Side-chain changes in a nanobody designed against CyaY

The target was the iron-sulfur cluster assembly protein CyaY from Alteromonadales: MALDHSQYHQLADAVLDHITATIDDADLDLDYEQAGNVLELECADDSQIIINKQEAMNQIWVATKFGGFHFSYEEGEWKDDRSGVELYGFLAEAITKQGGEVIRF

The starting binder was this nanobody: QLQLVESGGGLVQPGGSLRLSCEASGFTVSDYAMYWYRQAPGKQRELVAFIFVLGTTKYADSVKGRFTISRDNAKNTVYLQMNSLRPEDTAIYYCAKDDTVDGSDTLYWGKGTPVTVSS

Co-folded model of the target and the binder:
Amino acid sequence: MALDHSQYHQLADAVLDHITATIDDADLDLDYEQAGNVLELECADDSQIIINKQEAMNQIWVATKFGGFHFSYEEGEWKDDRSGVELYGFLAEAITKQGGEVIRF
Amino acid sequence: QLQLVESGGGLVQPGGSLRLSCEASGFTVSDYAMYWYRQAPGKQRELVAFIFVLGTTKYADSVKGRFTISRDNAKNTVYLQMNSLRPEDTAIYYCAKDDTVDGSDTLYWGKGTPVTVSS
Repeated sequence: MALDHSQYHQLADAVLDHITATIDDADLDLDYEQAGNVLELECADDSQIIINKQEAMNQIWVATKFGGFHFSYEEGEWKDDRSGVELYGFLAEAITKQGGEVIRF
Repeated sequence: QLQLVESGGGLVQPGGSLRLSCEASGFTVSDYAMYWYRQAPGKQRELVAFIFVLGTTKYADSVKGRFTISRDNAKNTVYLQMNSLRPEDTAIYYCAKDDTVDGSDTLYWGKGTPVTVSS
């Protein structure tokens, strides 16, 4: 299913907003900086998780120490196009492994 | 010097079981997304199973309930337990590691281990 420009940004921005709101509410040792289409999470060990809106592909791309993932919106969920893993469950696991913080989205 | 060595393939009758092993060297299997793929003759490689760093797994619909991916971190090995095998499972099975570097979206592949399911 192809999203138009407005639909994509509404859905993708909601993801980035949810991530930052969850970090703020949980008072985690996890910093973030957002500039345009890029949300950068900084773990306590100074390593990063990079979350990048990729409008040309209607995807959200996530780079971690453990691999790169490309999420597409499918029937209410964001799923990685290779593994099928759901974005929020994946991100929680990556943040825990990389930064040691337990987070629930 | 990354290396993935698959083993455990062979000839088995329908309904039988096999356990595939993928022994890794040059990296720690629990620090990367790890995959099993398969390629039947004349077909594209397809995902079979996925395991992430703290144990989340995903499976292709065609193998759910029959196959289990797991790992043994002490042996740095990923396994694929294949039960209730069918002729349609005949393929070369490949272990793969997420090898994303500098933004590239690539996998590092093992050499493969053949599995034949035949009466």

The site spanned strands and loops of CyaY and a neighbouring helix. The nanobody's second binding loop, CDR2, lay against the target's Phe66, Phe69 and Val85 and hydrogen-bonded to Glu93 on the helix. CDR1 met the target's Phe66 and Lys97, while CDR3 lay along its Gly67, Gly68, His70 and Arg82. Residues are numbered sequentially along each chain, not by an antibody scheme.

All structures and effects described here came from computational prediction, and real binding may differ. Each candidate was made from the best design so far, the incumbent, and compared with it.

1. The first candidate paired G55N in CDR2 with L107G in CDR3, and it was predicted to bind more weakly than the starting design. Asn55 kept the backbone hydrogen bond to the target's Glu93, but Gly107 had no side chain to replace leucine against the target's Arg82. Elsewhere, the binder's Tyr32 and Ala33 lost their contacts with target Phe66, and its Asp98 came away from target Gly67. Removing the leucine may have loosened the fit, though neither mutation was tested alone.

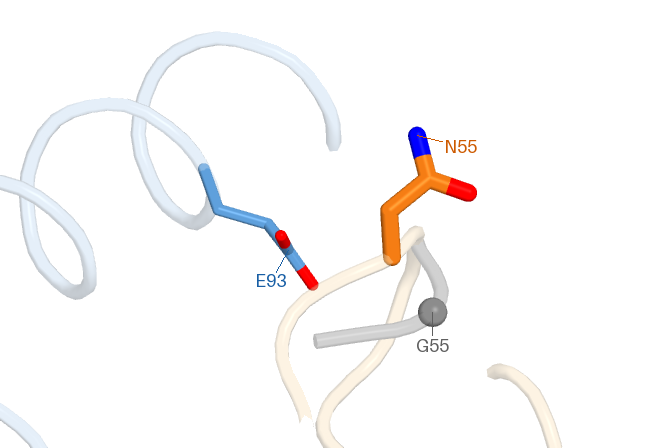
G55N beside target Glu93, with the old side chain in gray, the new one in orange and the target in blue. Dashes in these pictures mark polar contacts in a single prediction; some don't hold up in repeat predictions, and the text doesn't count them.

2. With F50W in CDR2, predicted affinity was far lower. The binder's Phe50 had rested against the target's Phe69, Ser83 and Val85, and with tryptophan there the nanobody could not be placed reliably on CyaY. Tryptophan is also aromatic, but its double ring may have been too bulky for this space.

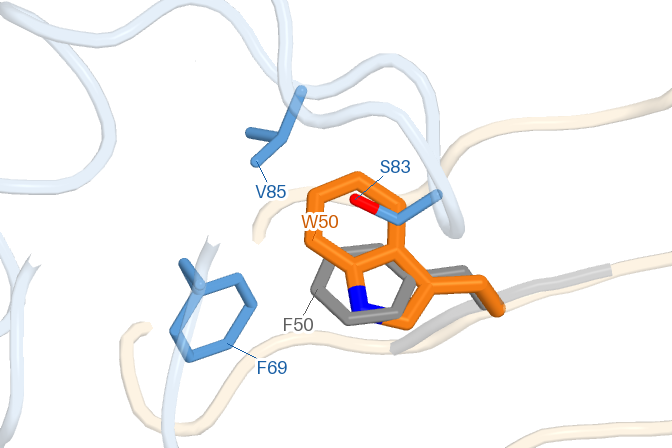
F50W laid onto the earlier design's pose, with target Phe69, Ser83 and Val85.

3. Two CDR2 mutations, F52Y and T56H, were together expected to reduce affinity sharply. The binder's Phe52 had nestled among the target's Phe66, Phe69, Phe90, Glu93 and Ala94, while its Thr56 hydrogen-bonded to that same glutamate. No dependable arrangement emerged for the new pair. Tyrosine may have forced a hydroxyl into largely nonpolar surroundings, or histidine may have spoiled the hydrogen bond, and the two effects could not be separated.

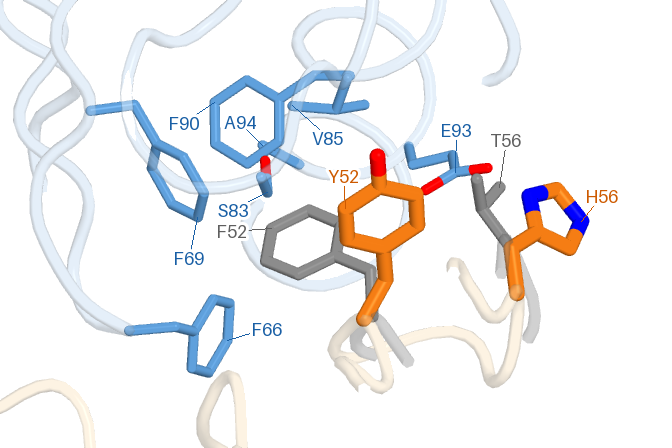
F52Y and T56H, with target residues including Phe66, Phe69, Phe90 and Glu93.

4. The candidate carrying L54N, also in CDR2, was predicted to bind much more weakly. Leucine had lain along the target helix against Glu93, Thr96 and Lys97, with its backbone bonded to Glu93. Asparagine left the binding geometry uncertain. Even charged and polar residues offer nonpolar carbon for packing, and leucine probably covered that surface better than a polar amide could.

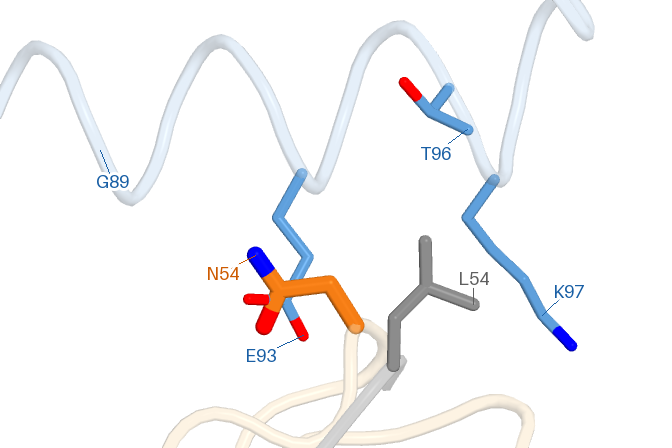
L54N superimposed on the earlier design's pose, near target Glu93, Thr96 and Lys97.

5. Next in CDR2 came T56N, for which predicted affinity was much lower. Threonine had hydrogen-bonded to the target's Glu93, whereas the asparagine candidate gave no trustworthy structure to inspect. Asparagine can donate hydrogen bonds too, so the exact reach of the hydroxyl, or threonine's branched shape, may have mattered more than polarity alone.

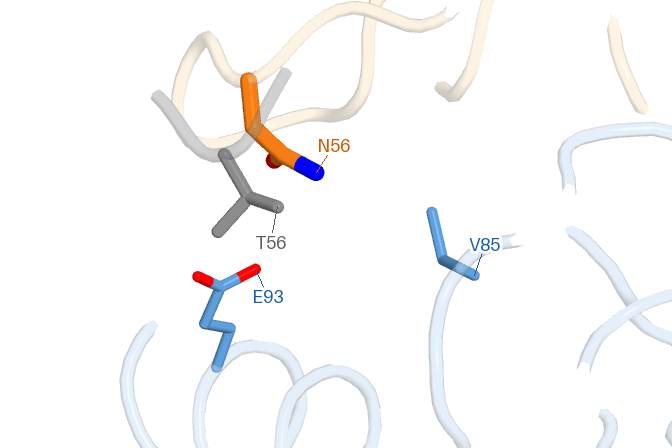
T56N with target Val85 and Glu93.

6. In CDR3, T100S was expected to enhance affinity. Threonine had packed against the target's Gly67 and Gly68 and hydrogen-bonded to the Gly68 backbone. Serine, smaller by a methyl group, kept the bond and gave up the packing. A close approach of like charges, between binder Asp105 and target Asp81, also disappeared. That relief may have helped, but the contacts offered no firm explanation. This candidate became the incumbent.

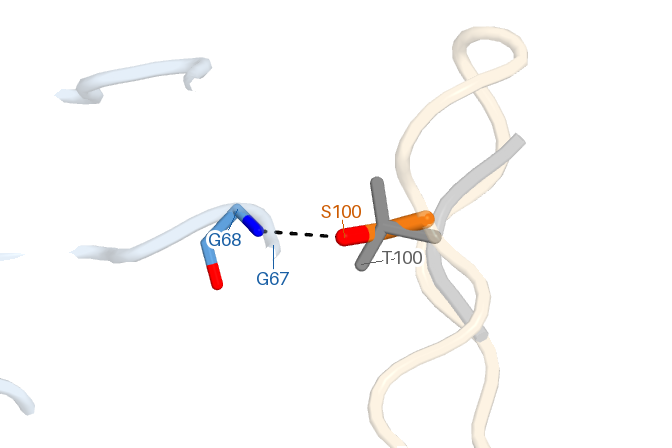
T100S alongside target Gly67 and Gly68.

7. On that Ser100 background, F50L gave a candidate predicted to bind far more weakly. The binder's phenyl ring had contacted target Phe69, Ser83 and Val85, and with leucine no convincing complex formed in the prediction. Since both a larger and a smaller hydrophobic residue had fared badly, this CDR2 position seemed to need phenylalanine's particular size and flat shape.

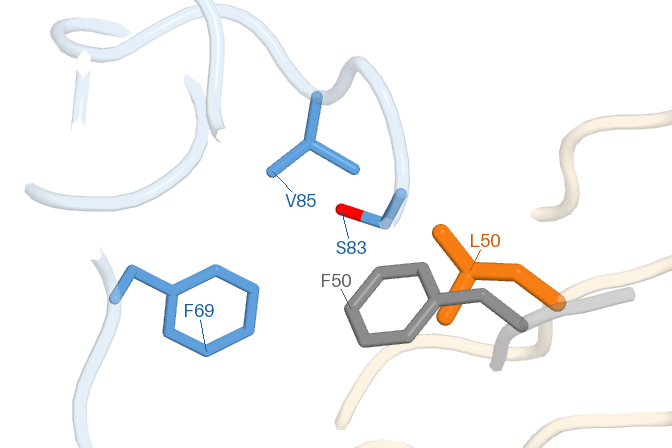
F50L with target Phe69, Ser83 and Val85.

8. The same exchange nearby, F52L, was expected to reduce affinity greatly. The binder's Phe52 had sat in the aromatic cluster of target Phe66, Phe69 and Phe90, and leucine's contacts could not be established. Leucine preserves hydrophobic character, but it probably could neither fill the space nor reproduce the packing between rings.

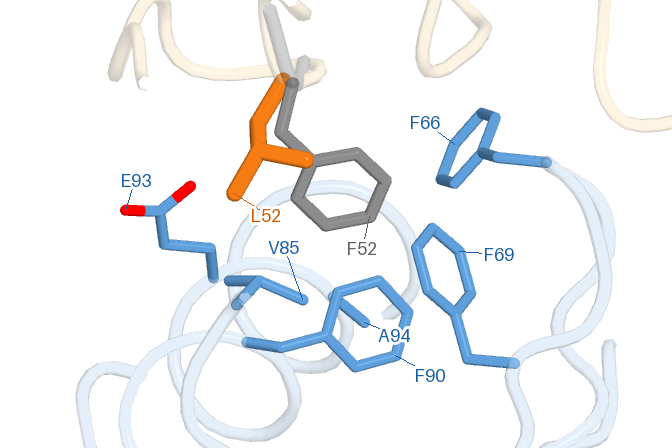
F52L among target Phe66, Phe69, Val85, Phe90, Glu93 and Ala94.

9. When F52L was combined with T56F, predicted affinity was far lower than the incumbent's. The pair removed both the ring facing the target's aromatic cluster and the hydroxyl bonded to its Glu93, and the nanobody's placement was unresolved. F52L had already been very costly alone, so this showed only that a phenylalanine at binder position 56 did not rescue it.

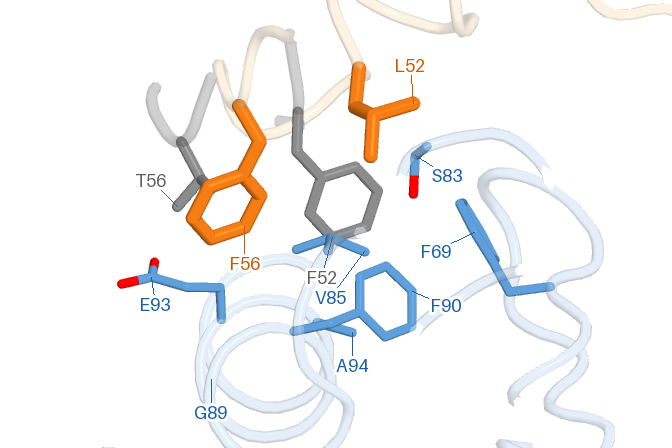
F52L and T56F, with target residues including Phe69, Val85, Phe90 and Glu93.

10. V53I added one carbon to CDR2, and the candidate was predicted to bind much more weakly. Like valine, isoleucine touched the target's Phe66, Glu93 and Lys97, but the backbone hydrogen bonds from binder positions 53 and 55 to Glu93 were gone. Binder Phe52 also lost contact with target Ala94, as did binder Leu54 with target Lys97. The extra bulk apparently nudged the loop out of its close fit with the helix.

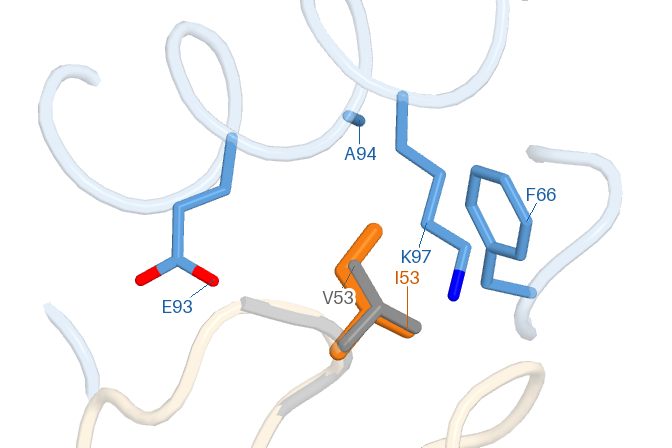
V53I beside target Phe66, Glu93, Ala94 and Lys97.

11. S30T in CDR1 came with G103F in CDR3, and predicted affinity was higher. Binder residue 30 only grazed the target's Lys97, before and after. Gly103 had made no lasting contact, whereas Phe103 lay against the target's Ile50, Asn52, Trp61, Val62 and Ala63 and formed a backbone hydrogen bond to its His70. Covering this largely hydrophobic strand surface plausibly outweighed losing the salt bridge from binder Asp98 to target Arg82 and the bond from binder Ser100 to target Gly68. Neither mutation was isolated, however, and both were carried forward.

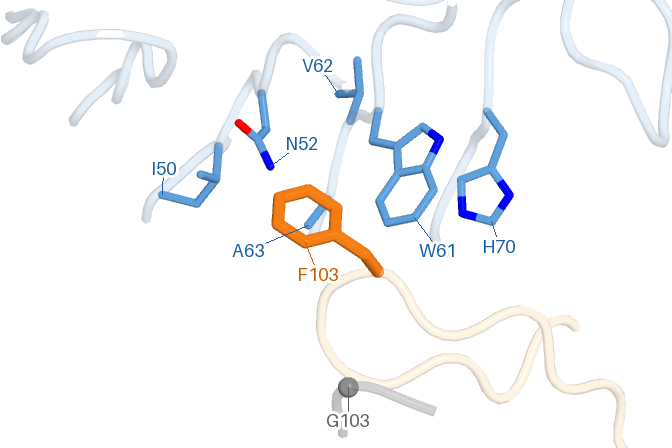
G103F with the old binder laid onto the new pose, showing target Ile50, Asn52, Trp61, Val62, Ala63 and His70.

12. A charge reversal in CDR3, D105R, was expected to enhance affinity. Aspartate had touched the target's His70 and formed a salt bridge with its Arg82, but in the incumbent it also sat near the acidic Asp81 of CyaY. Arginine formed salt bridges with target Asp80 and Asp81, packed against Phe69, His70 and Arg82, and hydrogen-bonded to the Gly68 backbone. Binder Thr30 and Asp98 gained hydrogen bonds to target Lys97 and Gly68, respectively. Longer reach and new partners seemed to compensate for the like charge of target Arg82, and Arg105 joined the incumbent.

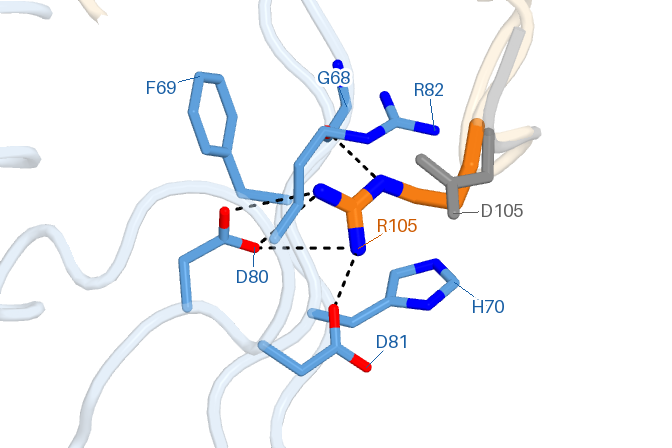
D105R with target Gly68, Phe69, His70, Asp80, Asp81 and Arg82.

13. At the same position, R105N gave a lower predicted affinity. Asparagine still touched the target's His70 and hydrogen-bonded to its Arg82, but no longer engaged Gly68, Phe69, Asp80 or Asp81. The binder's Thr30 and Tyr37 lost hydrogen bonds, although its Asp98 recovered the salt bridge to target Arg82. Asparagine was probably too short to span this part of the site.

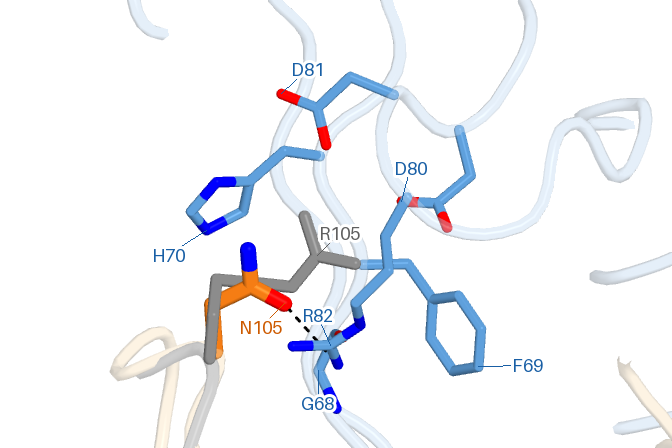
R105N near target Gly68, Phe69, His70, Asp80, Asp81 and Arg82.

14. The candidate with D98Y in CDR3 was predicted to bind more weakly. Aspartate had touched the target's Gly67 and bonded to the Gly68 backbone. Tyrosine kept those interactions, added a bond to the backbone of target Thr64, and spread over Lys65, Phe66 and Gly68. Meanwhile, binder Tyr32 lost its packing against target Phe66, and binder Arg105 lost its bond to Gly68. The larger ring may have won its contacts at its neighbours' expense.

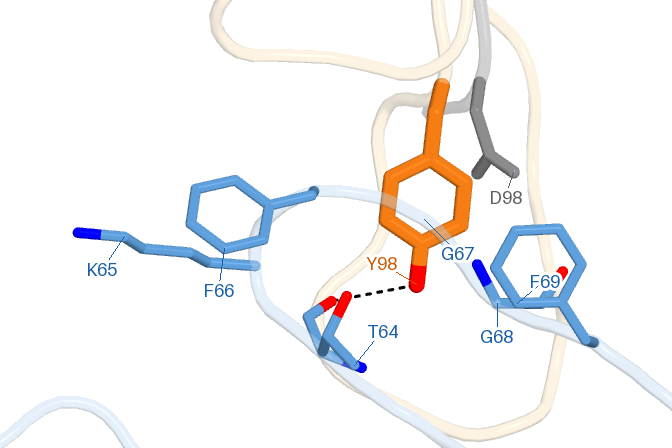
D98Y alongside the target segment from Thr64 to Phe69.

15. Two glycine mutations in CDR3, S100G and R105G, were jointly expected to reduce affinity. Position 100 only brushed the target with either residue. Gly105 retained the backbone bond to target Arg82 but lost everything the arginine side chain had supplied, including the salt bridges to target Asp80 and Asp81. That loss was a plausible cause, though added flexibility at either position could have contributed.

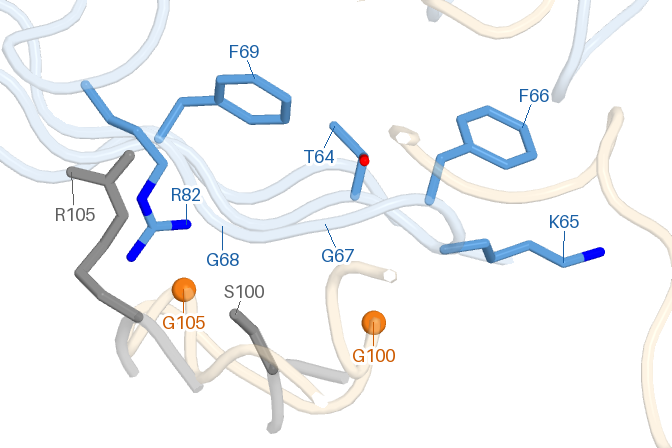
S100G and R105G, with target Thr64 through Phe69 and Arg82.

16. S100T restored the original threonine and left predicted affinity about the same. Where serine had made only glancing contact, threonine packed against the target's Gly67 and Gly68 and bonded to the Gly68 backbone, while binder Tyr37 lost its bond to target Arg82. Serine's earlier advantage therefore seemed to depend on the surrounding sequence, which had since changed. The incumbent kept Ser100.

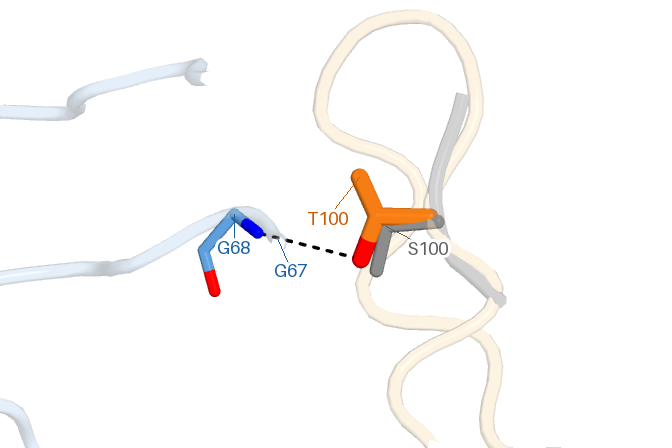
S100T beside target Gly67 and Gly68.

17. With R105Y, the nanobody was predicted to bind about as tightly as the incumbent. Tyrosine gave up arginine's salt bridges but lay against the target's Gly68, Phe69, His70, Asp80 and Arg82, hydrogen-bonding to Asp80 and the backbones of Asp81 and Arg82. Target Arg82 also exchanged its bond with binder Tyr37 for one with Tyr35 and regained its salt bridge with binder Asp98. Positive charge thus appeared dispensable if a large side chain supplied both packing and polar contacts. Arg105 stayed.

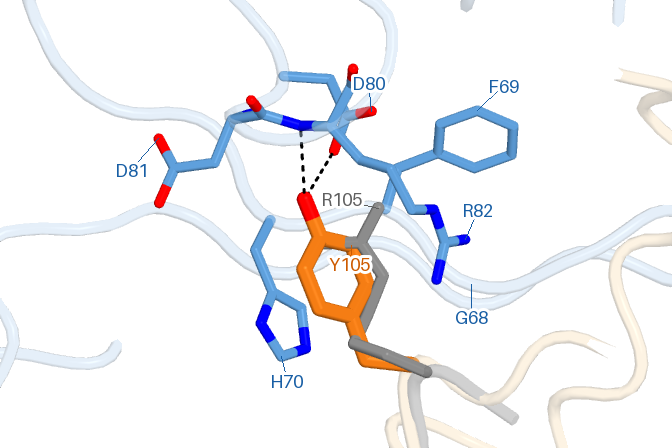
R105Y among target Gly68, Phe69, His70, Asp80, Asp81 and Arg82.

The best design overall was candidate 12, which carried S30T, T100S, G103F and D105R and was predicted to bind far more tightly than the starting nanobody.

Its sequence was: QLQLVESGGGLVQPGGSLRLSCEASGFTVTDYAMYWYRQAPGKQRELVAFIFVLGTTKYADSVKGRFTISRDNAKNTVYLQMNSLRPEDTAIYYCAKDDSVDFSRTLYWGKGTPVTVSS

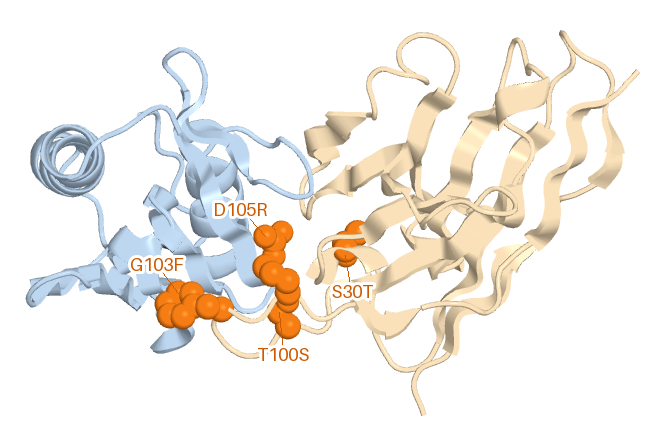
The whole final complex, with CyaY in pale blue, the nanobody in pale orange and the side chains that differ from the start as orange spheres.

Against CyaY, the predictions favored preserving the close fit of CDR2. That meant phenylalanine at binder position 50 against target Phe69 and Val85, and another at 52 in the target's aromatic cluster. Along the helix, they favored the binder's compact Val53, nonpolar Leu54 and hydroxyl-bearing Thr56, with the loop backbone bonded to target Glu93. Even conservative mutations at these positions were expected to reduce affinity severely.

In CDR3, the predictions favored reaching more of the target. The best design placed phenylalanine at binder position 103 against the strand surface around target Trp61, although that mutation was tested only alongside S30T. Binder position 105 did best with a large side chain with a polar tip, arginine or tyrosine, spanning from target Gly68 to Asp80, while position 100 ultimately accepted serine or threonine. The predictions argued against short residues at 105, tyrosine at 98, the pairing of G55N with L107G and, above all, changes in size or shape where CDR2 already fitted the target.